# Reshaping a minibinder against adenylyl-sulfate kinase

The starting design is an 88-residue helical minibinder that sits against a largely helical face of a bacterial adenylyl-sulfate kinase. All structures and binding outcomes here come from computer prediction, not from measurement.

Target sequence: MPETRISVAQREQLNGHRAFALWLTGLSASGKTTLARMLEAELLERKKRCYVLDGDRVRKGLNADLGFSPPDRAENIRRAGEVAKLMVEAGLIVIGAFITPYISLRSMVRSLFPADSFYEIFLDCPLEICEKRDPNGLYRKAREGSIESFTGISAPYEPPLKPDLRLQTSKKSPKECVDMLLDFVLARCSQS

Starting binder: QRRLSRASRREREELKRAIEEAIEQTGEDPELMRRLRAFLENPEESSDEEAEDIIEELKKDPRNRRILPYFYMFLSYMPKFEERLFLQ

The binder's first helix covers target P70 and P71 with E11, E14, L15 and A18. Its fourth helix runs from target E82, which forms a salt bridge with binder R65, past R78 and M108 to S104. In its fifth helix, F86 rests on target I103 and S104, and L87 on target L161.

Every swap is made in the binder. Each trial is compared with the parent sequence, meaning the best design so far.

## Trial 1: Y72M

Is the Y72M variant predicted to bind worse than the parent sequence?

No, it is predicted to bind better. In the fourth helix, tyrosine lies against target S104 and M108. Methionine keeps those contacts, reaches S107 and adds a backbone hydrogen bond to S104. Binder K59 and L68 also settle onto target S111 and M108, respectively. A flexible, nonpolar chain probably fits this helical surface more closely than a rigid ring. Y72M is carried forward.

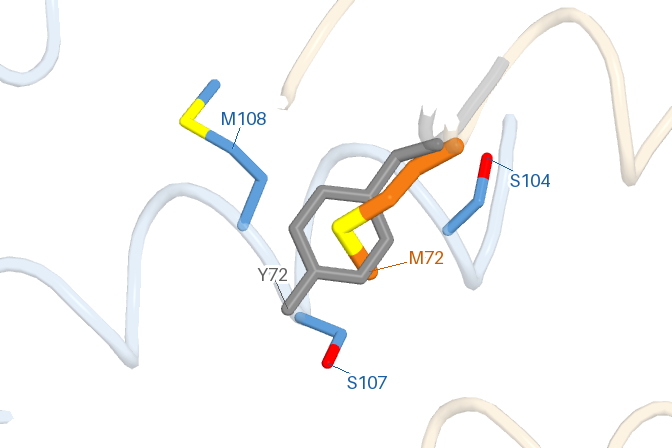
Y72M beside target S104, S107 and M108, with the old side chain gray, the new one orange and target residues blue. The close-ups each come from a single predicted structure, whose polar contacts are dashed; the text follows the consensus of the predictions, so the two can differ.

## Trial 2: R65G and F86Y

Are R65G and F86Y together expected to enhance affinity, reduce it or leave it unchanged?

They sharply reduce predicted affinity, and no reliable bound arrangement emerges. Glycine removes the side chain that pairs with target E82 and touches L112, and it may loosen the fourth helix. Tyrosine adds a polar hydroxyl to the ring lying on target I103 and S104. Either could be responsible, and both are dropped.

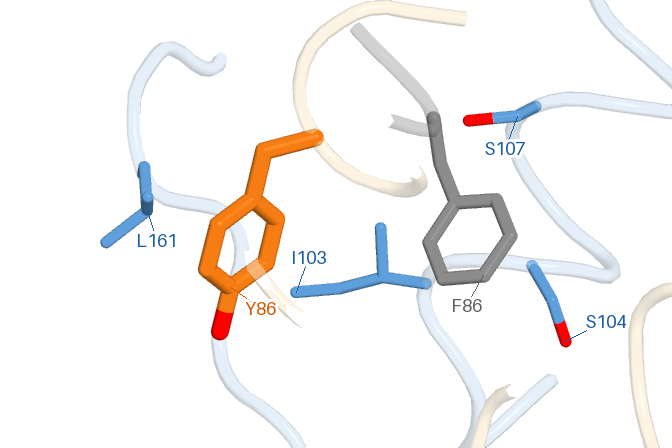
F86Y with target I103, S104, S107 and L161.

## Trial 3: E11K

If E11K went into the binder, would the modelled complex be more or less stable?

Much less stable, to the point that the binder cannot be placed with confidence. In the parent sequence, E11 rests on target P70, with the positively charged R73 nearby. Lysine may be repelled there, though the lack of a dependable structure leaves this an inference. E11 stays.

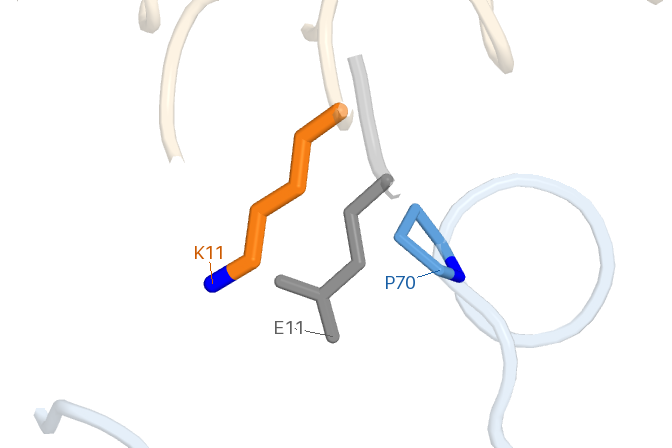
E11K next to target P70.

## Trial 4: E14P and M72Q

Would E14P with M72Q change how the binder is predicted to bind?

Yes, it is predicted to bind far more weakly, with no trustworthy placement. E14 touches target P71 from the first helix, which proline could kink. Glutamine is about as long as methionine but brings a polar amide to target M108. The two effects cannot be separated, and neither swap is kept.

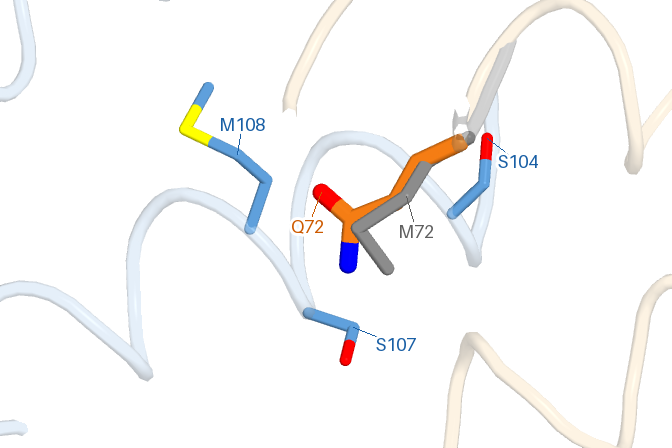
M72Q laid onto the earlier design's pose, with target S104, S107 and M108.

## Trial 5: P69A and S76E

With P69A and S76E, would you expect a stronger or weaker binder?

Stronger, by prediction. Alanine keeps proline's contact with target R78, gives up M108 and probably suits the fourth helix better. At position 76, serine hydrogen-bonds to target S104. The longer glutamate bonds to both the side chain and backbone of S104 and lies against Y102.

The gain comes even though E76 approaches the like-charged target E158 and binder Y70 loses its hydrogen bond to target E75. Neither swap can claim the credit alone, and both enter the parent sequence.

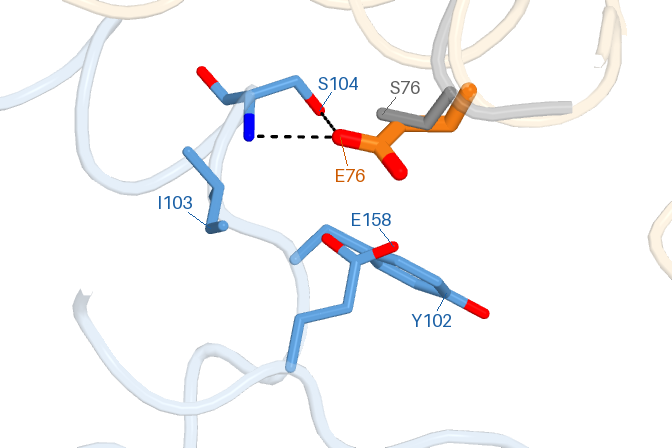
S76E among target Y102, I103, S104 and E158.

## Trial 6: E11I and F86K

Does the variant with E11I and F86K hold the target more tightly in the model?

Seemingly not; its predicted grip loosens greatly. In the current parent sequence, E11 forms a salt bridge with target R73, whereas isoleucine keeps only the P70 contact. Lysine at 86 makes no lasting contact, giving up phenylalanine's packing on target I103 and S104 and its backbone hydrogen bond to S107. Binder M73 also slips off target R73 and A74. Both swaps are discarded.

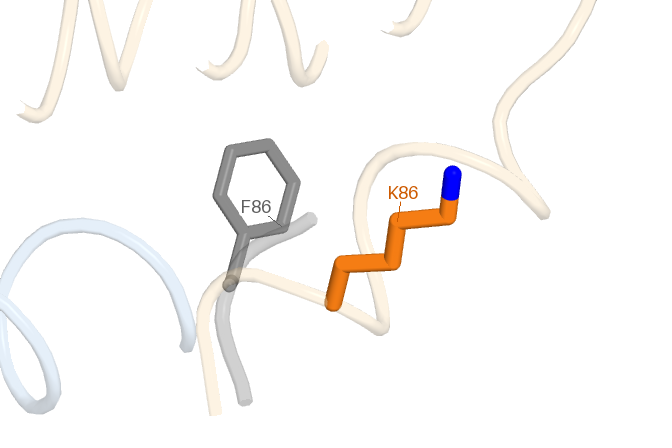
F86K, with the earlier binder laid onto the new pose.

## Trial 7: E11V

Is E11V expected to bind worse than the parent sequence?

No, its predicted binding is about equivalent. Valine still touches target P70 but cannot pair with R73. Binder M73 again leaves target R73 and A74, while binder E14 and Y77 gain packing on target P70 and Y102, respectively.

The salt bridge therefore looks dispensable. Since valine resembles isoleucine, this also points to F86K as the likelier cause of the previous loss. With no gain, the parent sequence keeps E11.

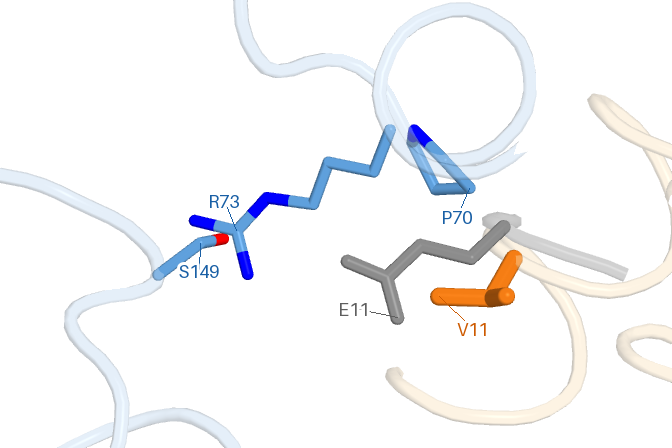
E11V with target P70, R73 and S149.

## Trial 8: R66I and Y77H

How would you classify the predicted effect of R66I with Y77H on affinity?

Strongly affinity-reducing. Isoleucine touches target E75 and R78, as arginine does. Histidine still meets target Y102 but lacks tyrosine's hydrogen bond to it. These modest local changes hardly explain so large a drop. More telling may be that binder L68 and M72 both leave target M108, and K59 leaves target S111. The pair is dropped.

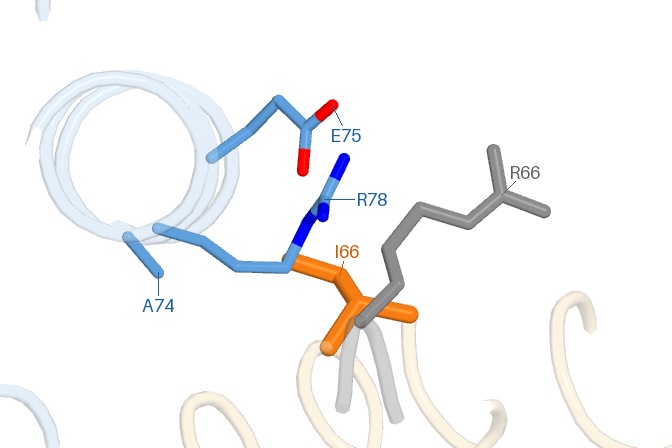
R66I beside target A74, E75 and R78.

## Trial 9: A69M and M72Y

Would A69M and M72Y make the computed complex more or less stable?

Far less stable. Where alanine touches only target R78, methionine also reaches A74, I77, L105 and M108. Yet tyrosine at 72 retains only S104, and binder L68 and K59 lose their contacts with target M108 and S111. The two larger side chains may prop the helix away from its seat, so extra contacts at one position need not improve the whole. A69 and M72 stay.

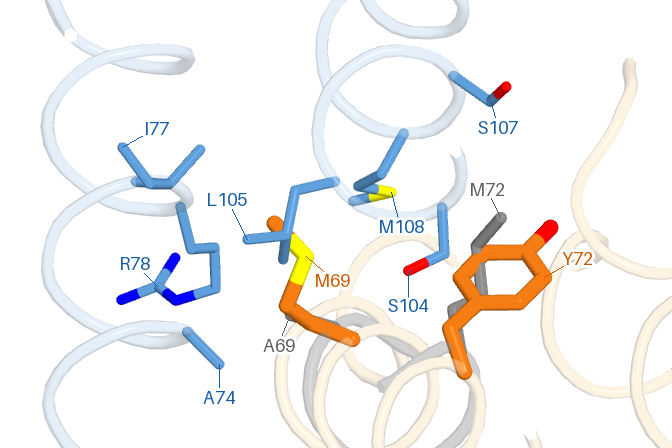
A69M and M72Y with target A74, I77, R78, S104, L105, S107 and M108.

## Trial 10: R6P and E83K

Would R6P with E83K leave predicted binding any different?

Yes, the variant is predicted to bind more strongly. In the fifth helix, E83 sits near the equally negative target E158. Lysine turns that repulsion into a salt bridge and also lies against target I103. Binder M72 regains its S107 contact and backbone hydrogen bond to S104 on the target.

Position 6 has no lasting target contact as arginine or proline. The charge reversal is thus the more plausible cause, although it is not tested alone. Both swaps are carried forward.

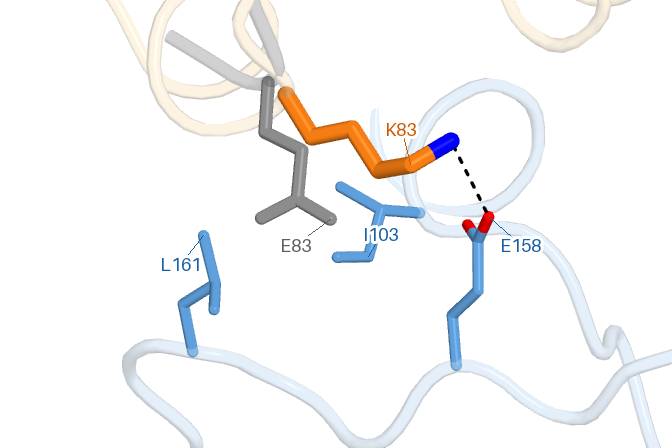
E83K with target I103, E158 and L161.

## Trial 11: R65Q and E76Q

Should R65Q and E76Q give a stronger or weaker binder?

A much weaker one, according to the prediction. Q65 only grazes the target, losing arginine's salt bridge to E82 and its firmer packing on L112. Q76 keeps target Y102 and hydrogen-bonds to E158, but abandons S104. Both swaps remove a like-charge pairing, with target K85 and E158 respectively, yet that apparently cannot repay the lost attachments. Neither is kept.

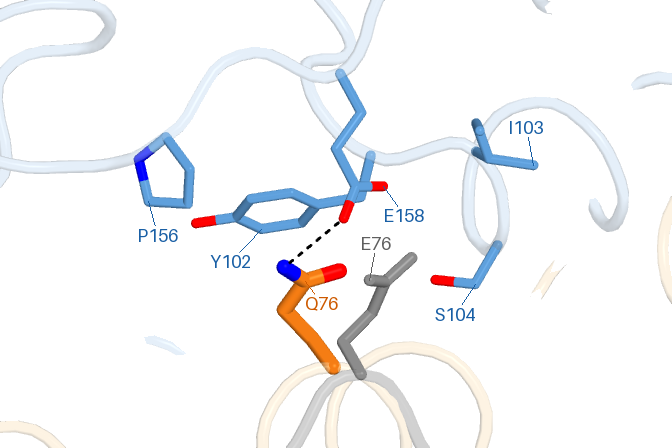
E76Q among target Y102, I103, S104, P156 and E158.

## Trial 12: R65P and M72W

Does the binder with R65P and M72W hold on more tightly in the prediction?

Seemingly not; its modelled hold is far looser. Tryptophan preserves methionine's contacts with target S104, S107 and M108. Proline, however, trades target E82 and L112 for R78, and binder K59, L68 and Y70 each lose packing. Losing R65 is a plausible cause, but tryptophan's bulk could also shift the helix. The parent sequence stands.

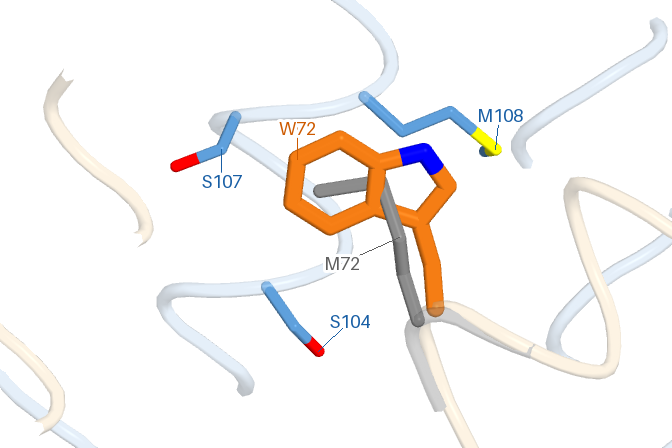
M72W against target S104, S107 and M108.

## Trial 13: E11Y and R66L

Is the variant with E11Y and R66L predicted to bind worse?

Yes, far worse, and no convincing complex forms in the model. Tyrosine replaces the glutamate that touches target P70 and pairs with R73, while leucine replaces the arginine lying along target E75 and R78. Since valine is tolerated at 11, the lost salt bridge is an unlikely explanation by itself. Ring bulk or the removal of R66 may matter more. Both swaps are dropped.

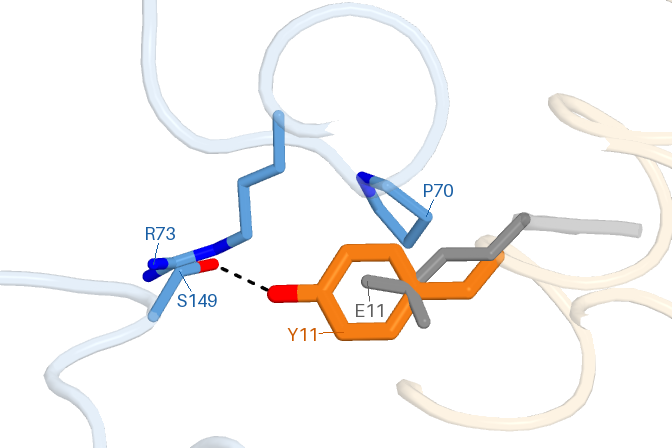
E11Y near target P70, R73 and S149.

## Trial 14: E76H and Y77S

Do E76H and Y77S count as enhancing, reducing or neutral for predicted affinity?

They reduce predicted affinity. Like glutamine earlier, histidine at 76 keeps target Y102 and hydrogen-bonds to E158 in place of S104. Y77 only brushes target P70, R73 and Y102 in this parent sequence, and serine makes no lasting contact. The lost S104 bonds are a likely contributor, though the pairing leaves that unproven. E76 and Y77 stay.

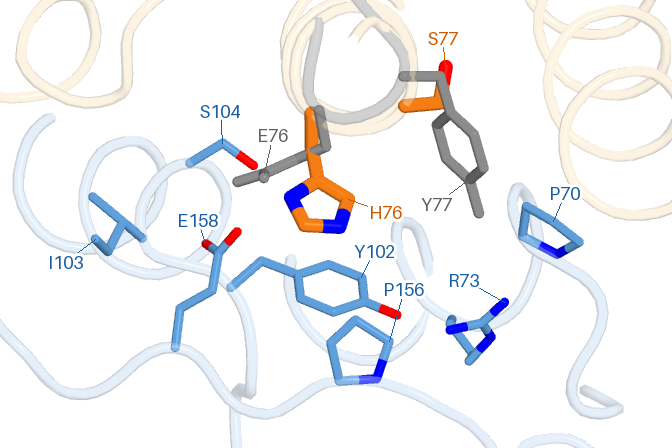
E76H and Y77S with target P70, R73, Y102, I103, S104, P156 and E158.

## Trial 15: E14A and M72Y

With E14A and M72Y, would the predicted complex be more or less stable?

Less stable. Alanine preserves the contact with target P71. Tyrosine keeps target S104 and M108 but loses S107 and the backbone hydrogen bond, while binder K59 and M73 leave target S111 and L105. This largely undoes the contacts gained in the first trial, suggesting that M72Y is the main cause. Neither swap is kept.

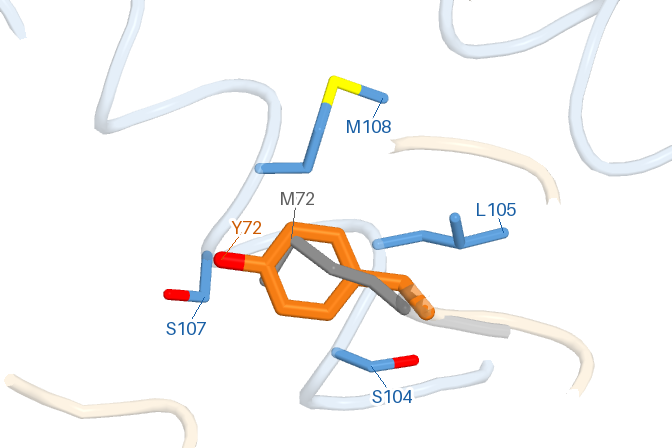
M72Y with target S104, L105, S107 and M108.

## What this target wants from a binder

The best design comes from trial 10. It carries R6P, P69A, Y72M, S76E and E83K, has a confidently modelled interface and is predicted to bind far better than the starting design.

Final binder: QRRLSPASRREREELKRAIEEAIEQTGEDPELMRRLRAFLENPEESSDEEAEDIIEELKKDPRNRRILAYFMMFLEYMPKFEKRLFLQ

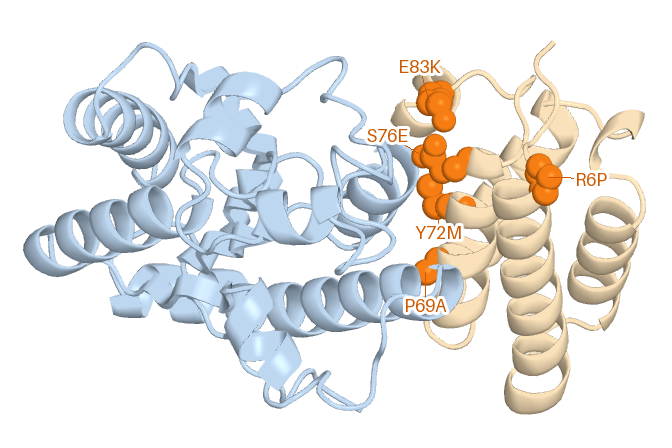
The whole final complex, with the target pale blue, the binder pale orange and side chains that differ from the start as orange spheres.

The predictions favor a fourth helix seated closely against the target. The clearest preference is for flexible, nonpolar methionine at binder position 72, on target S104, S107 and M108. Around it they favor a small residue at 69, glutamate at 76 to hydrogen-bond with target S104, and arginine at 65 to pair with target E82. In the fifth helix, they favor lysine at 83 opposite target E158 and phenylalanine at 86 on target I103. These surrounding preferences rest on paired swaps and are less certain.

The first helix covers target P70 and P71, and position 11 accepts glutamate or valine but not lysine. Binder L15, A18, K59, L68, Y70, M73 and L87 also carry contacts, though none is varied.

The predictions argue against aromatic bulk at 72, proline at 14 or 65, and branched nonpolar replacements for R66, with the caution that most of these appear only in pairs. They also disfavor changes that pull binder L68 off target M108, even when new contacts form nearby.